# A nanobody against a Rieske domain, variant by variant

Our target was a Rieske 2Fe-2S domain-containing protein from Myxococcota, possibly one domain of a longer chain. The binding site combined strands, loops and a short stretch of helix.

The target sequence: MPLRVRVCRIADVPVGEIRAFTVRGVTWPVIVVYVDGELVAVPGVCPHEDVALADGYLDGQAIICPAHAYRFDLHTGRCRHDAGLELRRYPITVIGDEIWVDLL

The starting nanobody: EVQLVESGGGLVQPGGSLTLSCAASGSTISIYTMAWYRQAPGKKRELVAGIFVSGIAVYMDSVKGRFTISRDNAKNSVYLQMNSLRAEDTAVYYCAARLIGFGYGGFQYWGQGTLVTVSS

Computed backbone of the complex, before any changes:
Amino acid sequence: MPLRVRVCRIADVPVGEIRAFTVRGVTWPVIVVYVDGELVAVPGVCPHEDVALADGYLDGQAIICPAHAYRFDLHTGRCRHDAGLELRRYPITVIGDEIWVDLL
Amino acid sequence: EVQLVESGGGLVQPGGSLTLSCAASGSTISIYTMAWYRQAPGKKRELVAGIFVSGIAVYMDSVKGRFTISRDNAKNSVYLQMNSLRAEDTAVYYCAARLIGFGYGGFQYWGQGTLVTVSS
């Protein structure tokens, strides 16, 4: 069964910036960003290293991990530098002005 | 708290070069991730180049090989060397700083900007 959790309000998501949101009972925060006008939610931890992705950069459709500057495409989850790495996308449900995500 | 002041902007011909400087005060930049952003009229502000506390640099694809970001912690300054300038590089350039460790994202400190115009 999917674990669906409330993350934030729509108004809490900045345009052009990474924003991480703490979710009760979840070890790593959830990152919610806009990509080409579409909301995307991803885990706040780098798939390569156990580091916070929110400490990196957002560059267009890519999020850049601070560990080795690995770039992950937010549309596909694919890593530019290592085809064996993938950044998972969480399905989003918008309820009123709130953003909910499926963690499983 | 850190204050940031950009300088070095101006008018330059295509193919030319400029060096932008970002002087910091109020705190040492050695504990900050630093970046240059730019915003052209009618466009979203975009990352141009960044430099982590580690010294690892990142660049947007369109400037890679033409621009170089560097930091000089002793002078409390960050630089952007811009070579082979193009008309599409015309923008207001902003220096930004982020203290890492909380996982919030975003940059907390911004300069006022310096205008770069690339025109014949």

Numbering runs sequentially along each chain rather than by an antibody scheme, and residues belong to the nanobody unless marked as the target's. Every structure and outcome here came from computation, with nothing measured at the bench.

At the start, all three CDRs and framework Leu47 gathered around target Tyr57. CDR3 also met target Asp55 and Gly56 and paired its backbone with target Ile18 and Ala20, while framework Asp61 formed a salt bridge with target Arg80. We will compare each variant with the incumbent, the best design up to that point.

## CDR1 and CDR3

We begin in CDR1 with Met34 to Leu, which scored above the starting design and became the incumbent. Both residues hydrogen-bonded to target Tyr57 through the backbone, so the contacts did not explain the gain.

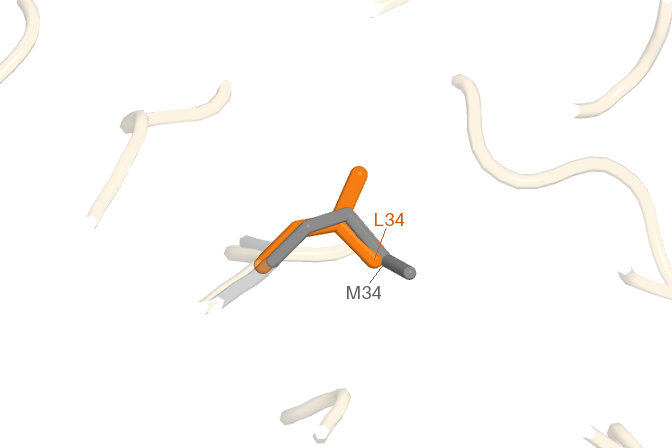
Met34 to Leu, with the old side chain gray and the new one orange; target residues, blue in other close-ups, are too distant to appear. Only one of the repeated predictions is pictured each time, with dashes for its possible hydrogen bonds; the text follows the consensus of the predictions, so the two can differ.

Next came two CDR3 mutations, Ile100 to Pro and Tyr104 to Trp, which together were predicted to strengthen binding. Proline rested against target Asp55, which isoleucine had only grazed. Tryptophan kept tyrosine's packing against target Arg19 but lost its backbone bond to target Ala20, while Gly105 gained one to target Ile18. Proline may have steadied the loop, though neither mutation was tested alone. Both were carried forward.

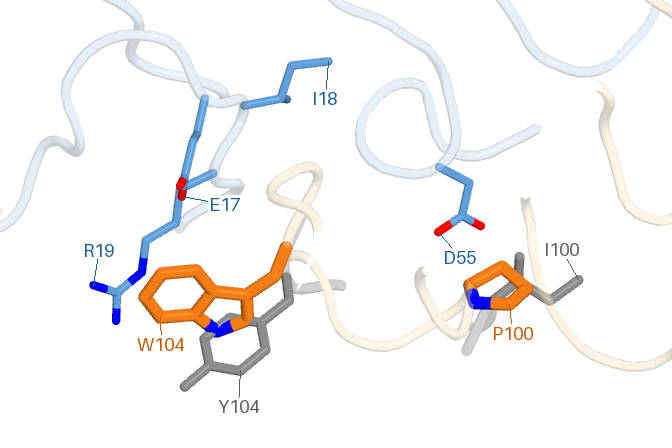
Ile100 to Pro and Tyr104 to Trp, with target Glu17, Ile18, Arg19 and Asp55.

## Around target Tyr57

Ala35 to Val in CDR1, combined with Phe52 to Met in CDR2, scored far below the incumbent. Alanine had sat at the edge of target Tyr57, and phenylalanine had covered target Gly56, Tyr57 and Pro66. The model could not place this variant reliably, so crowding by valine and loss of the ring remained only possible explanations.

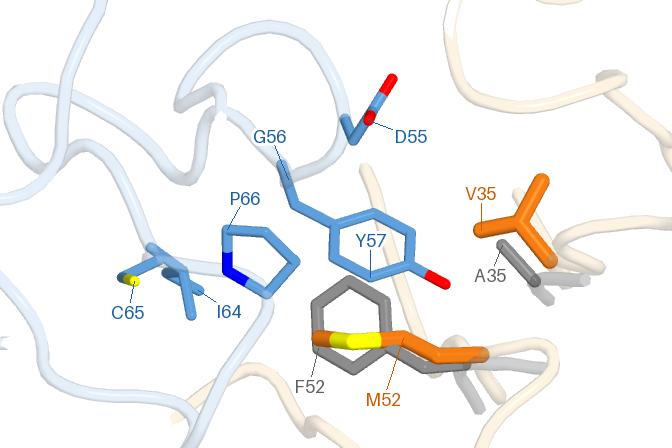
Ala35 to Val and Phe52 to Met, near target Gly56, Tyr57 and Pro66.

Within CDR2, Ile51 to Ala and Tyr59 to Asp were expected to enhance affinity, and both joined the incumbent. Their backbone hydrogen bonds, to target Tyr57 and Arg71 respectively, persisted. The differences lay nearby: Met60 gained packing against target Tyr57, Asp59 and Ile64, while Leu47 left target Asp59 and Val58 left target Ile64. The smaller side chains perhaps let this face settle differently.

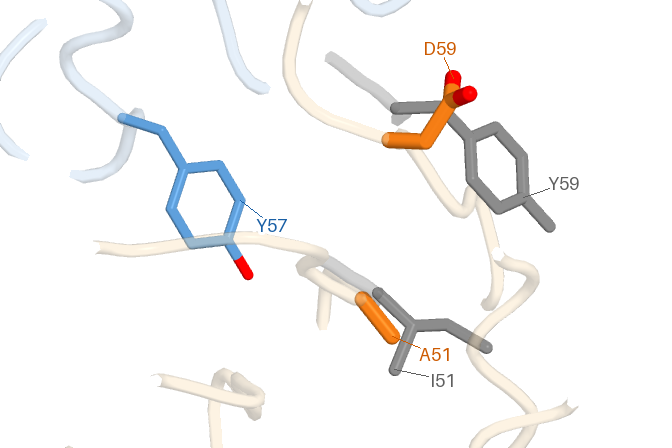
Ile51 to Ala and Tyr59 to Asp, with target Tyr57.

## The CDR2 ring and the CDR3 backbone

With Phe52 to Ile and, in CDR3, Gly105 to Val, the nanobody was far less likely to bind, by the model. Isoleucine reached target Tyr57 and Pro66 but missed target Gly56. Valine touched target Ile18, Arg19 and Ala54, yet lacked glycine's backbone bond to target Ile18. The added packing apparently could not make up for those losses.

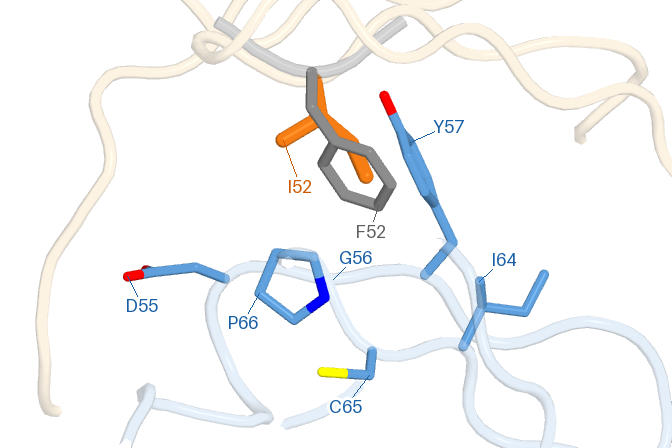
Phe52 to Ile, beside target Gly56, Tyr57 and Pro66.

At the same positions, Phe52 to Met with Gly105 to Ala was predicted to weaken binding. Methionine also missed target Gly56, but alanine preserved the backbone bond to target Ile18 and packed against that residue. That surviving bond may be why the penalty was smaller than in the previous variant.

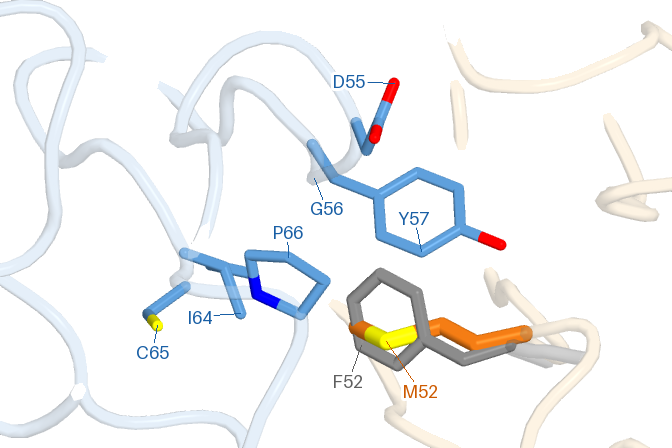
Phe52 to Met, beside target Gly56, Tyr57 and Pro66.

Arg98 to Gln with Gly105 to Tyr, both in CDR3, was predicted to be highly damaging. Arginine had hydrogen-bonded to the backbone of target Asp55 and Gly56, whereas the shorter glutamine found no lasting partner. Tyrosine lay against target Arg19 without the bond to target Ile18. Although Trp104 gained packing on target Ala20, Gly103 lost its backbone bond there, Pro100 left target Asp55 and Met60 left target Tyr57, suggesting a widespread disturbance.

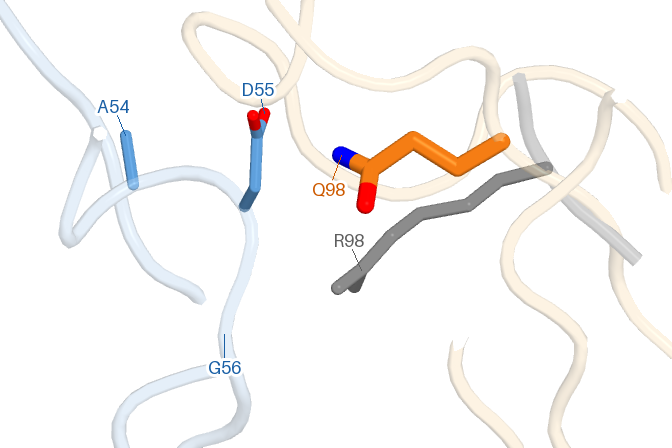
Arg98 to Gln, with target Ala54, Asp55 and Gly56.

Further along CDR3, Gly106 to Ile scored about level with the incumbent and was not kept. Glycine had brushed target Glu17 and Ile18, and isoleucine packed against that glutamate. There seemed to be room for a side chain, but little reward for a hydrocarbon beside an acid.

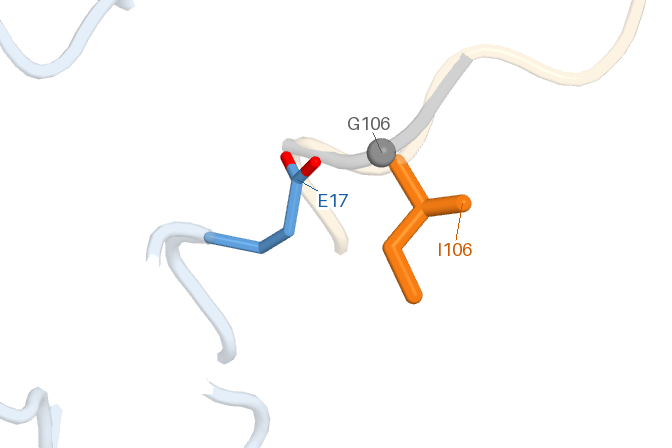
Gly106 to Ile, next to target Glu17.

Back in CDR2, Phe52 to Met with Ser54 to Lys was expected to reduce affinity. Methionine again gave up target Gly56, and lysine replaced serine's faint touch on target Pro66 with nothing persistent. A flat ring plausibly covered this patch better than a flexible chain, although lysine may have shared the blame.

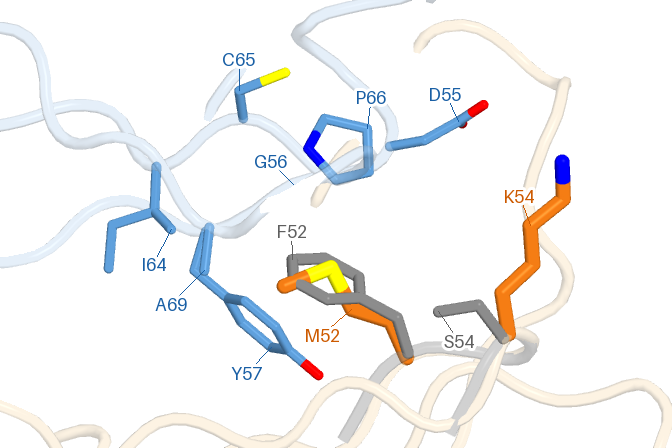
Phe52 to Met and Ser54 to Lys, near target Gly56, Tyr57, Pro66 and Ala69.

## CDR1 and the tip of CDR3

Thr33 to Val in CDR1 and Trp104 to Glu in CDR3 together scored far below the incumbent. Threonine had packed against target Tyr57 and tryptophan against target Arg19, but the variant yielded no dependable complex. You might have expected glutamate to suit that arginine. Any such attraction may have been outweighed by losing the large ring, the threonine hydroxyl, or both.

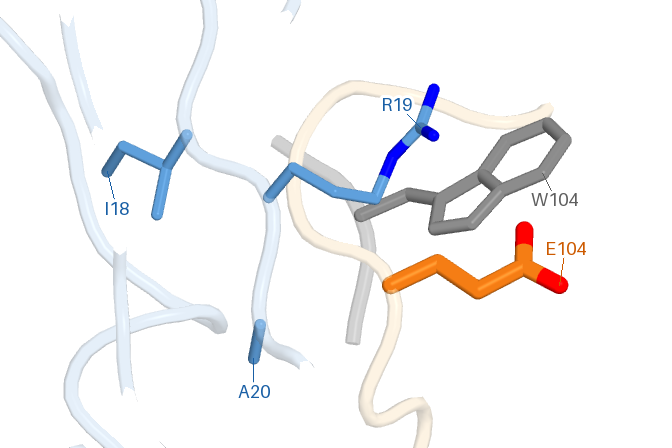
Trp104 to Glu, with target Ile18, Arg19 and Ala20.

On its own, Ala35 to Tyr was predicted to weaken binding greatly. The ring pressed against target Tyr57, which alanine had scarcely reached. Phe52 gained contact with target Ile64 and Ala69, and Ile56 with target His68. However, Arg98 lost its bonds to target Asp55 and Gly56, and Pro100 came off that aspartate. Bulk at position 35 probably shifted the nanobody at CDR3's expense.

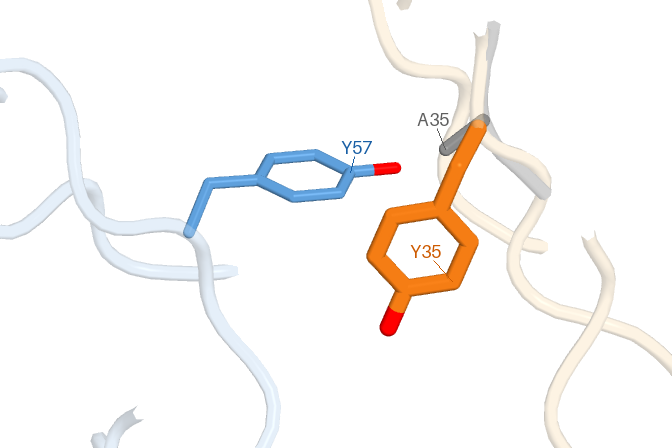
Ala35 to Tyr, beside target Tyr57.

Ala35 to Arg, paired with Gly103 to Tyr in CDR3, left the nanobody much less likely to bind, by the model. Arg35 formed a salt bridge with target Glu17, bonded to the backbone of target Gly56 and leaned on target Tyr57. Yet Arg98 again lost its hydrogen bonds, and Thr33 left target Tyr57. Tyr103 held no stable contact where glycine had bonded to target Ala20. Attractive new contacts seemed to have displaced more valuable ones.

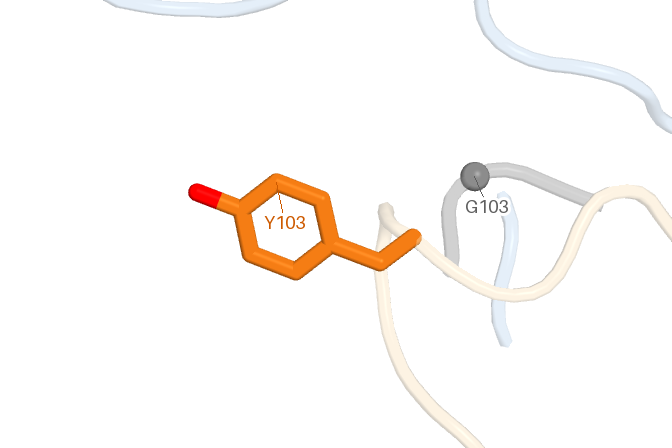
Gly103 to Tyr, with the old binder laid onto the new pose and no target residue near enough to draw.

## CDR3 along target Asp55 and Arg19

Arg98 to Asn with Gly105 to Arg was expected to reduce affinity sharply. Neither new residue engaged the target consistently, so their predecessors' bonds to target Asp55, Gly56 and Ile18 disappeared, as did Met60's packing on target Tyr57. An arginine elsewhere in the loop preserved the net charge, but evidently not the geometry.

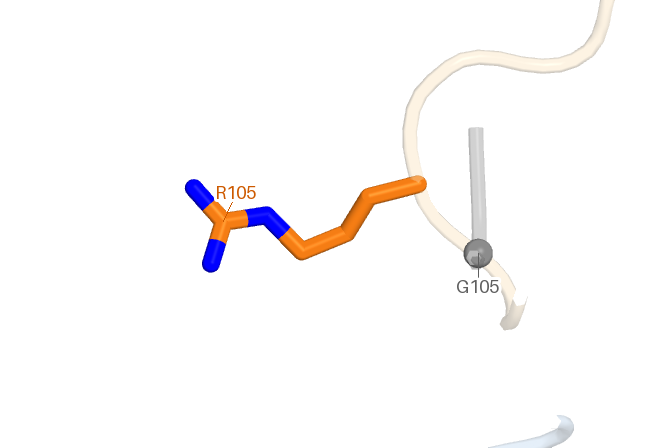
Gly105 to Arg, with the old binder superimposed on the new pose and no target residue within drawing range.

The single mutation Trp104 to Arg was predicted to be tolerated, scoring about the same as the incumbent, which stayed in place. Like tryptophan, arginine packed against target Arg19, despite bringing two positive charges together. Flat guanidinium groups can stack, so packing may have mattered more than charge here. That would also fit the earlier tyrosine and glutamate variants.

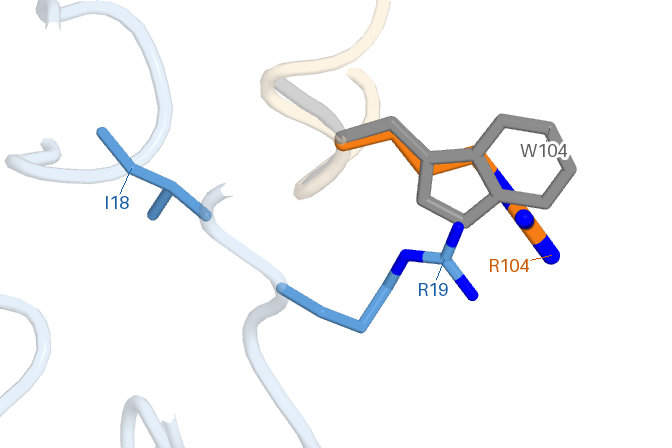
Trp104 to Arg, with target Ile18 and Arg19.

## The base of CDR2

Gly50 to Trp in CDR2, together with Arg98 to His, was predicted to be severely damaging. Glycine had lain just within reach of target Tyr57, and arginine had held the backbone of target Asp55 and Gly56. No trustworthy arrangement emerged for the variant. Tryptophan may have been too large, histidine too short, or both.

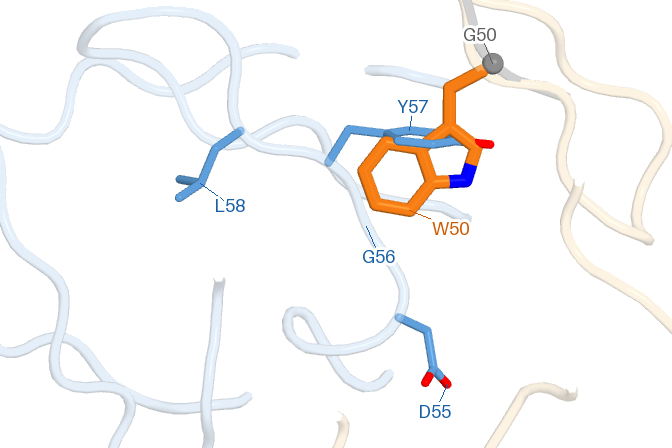
Gly50 to Trp, with the variant laid onto the earlier pose beside target Asp55, Gly56, Tyr57 and Leu58.

Gly50 to Ile with Phe52 to Ile scored far below the incumbent. Ile50 packed against target Tyr57, while Ile52 touched target Pro66 and Ala69, abandoning target Gly56 and Tyr57. Ile56 gained contact with target His68 and Arg98 with target Tyr57, but that tyrosine lost its bonds to the Leu34 and Ala51 backbones and its packing with Val58. A side chain at position 50 plausibly pushed it out of its seat.

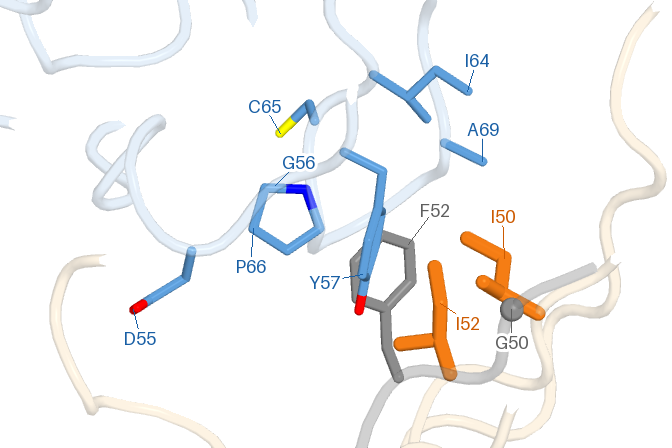
Gly50 to Ile and Phe52 to Ile, near target Gly56, Tyr57, Pro66 and Ala69.

## The whole interface

The best design carried Met34 to Leu, Ile51 to Ala, Tyr59 to Asp, Ile100 to Pro and Tyr104 to Trp. It scored far above the start, and its interface was predicted with confidence.

Its sequence: EVQLVESGGGLVQPGGSLTLSCAASGSTISIYTLAWYRQAPGKKRELVAGAFVSGIAVDMDSVKGRFTISRDNAKNSVYLQMNSLRAEDTAVYYCAARLPGFGWGGFQYWGQGTLVTVSS

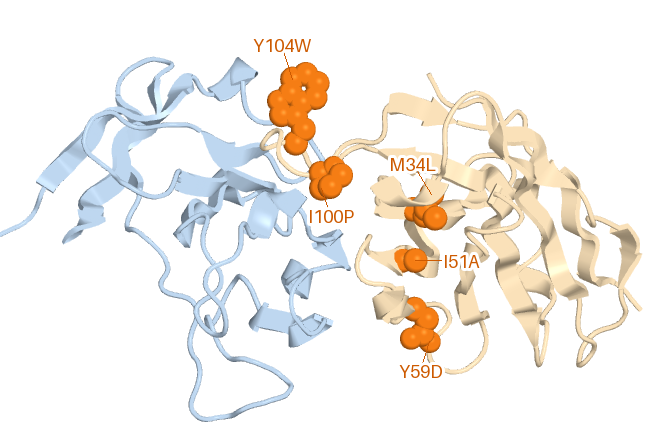
The final complex, with the target pale blue, the nanobody pale orange and side chains that differ from the start as orange spheres.

So what did this target want? The predictions favored a snug seat for target Tyr57, lined by Thr33, Leu47, Phe52, Val58, Met60 and Phe107, with backbone hydrogen bonds from positions 34 and 51. They favored a small residue at 35 and, judging only from paired mutations, glycine at 50 and an aromatic ring at 52. Alongside, the acidic Asp61, never varied, formed salt bridges with target Arg71 and Arg80.

In CDR3, again on paired evidence, the predictions favored arginine at 98 to reach the target's backbone, proline at 100 against target Asp55, and glycines at 103 and 105 to pair with target Ala20 and Ile18. Position 104 accepted a large, flat-ended side chain against target Arg19, and 106 tolerated isoleucine. Above all, the predictions argued against adding bulk around target Tyr57 or buying new side-chain contacts at the price of existing hydrogen bonds to either backbone.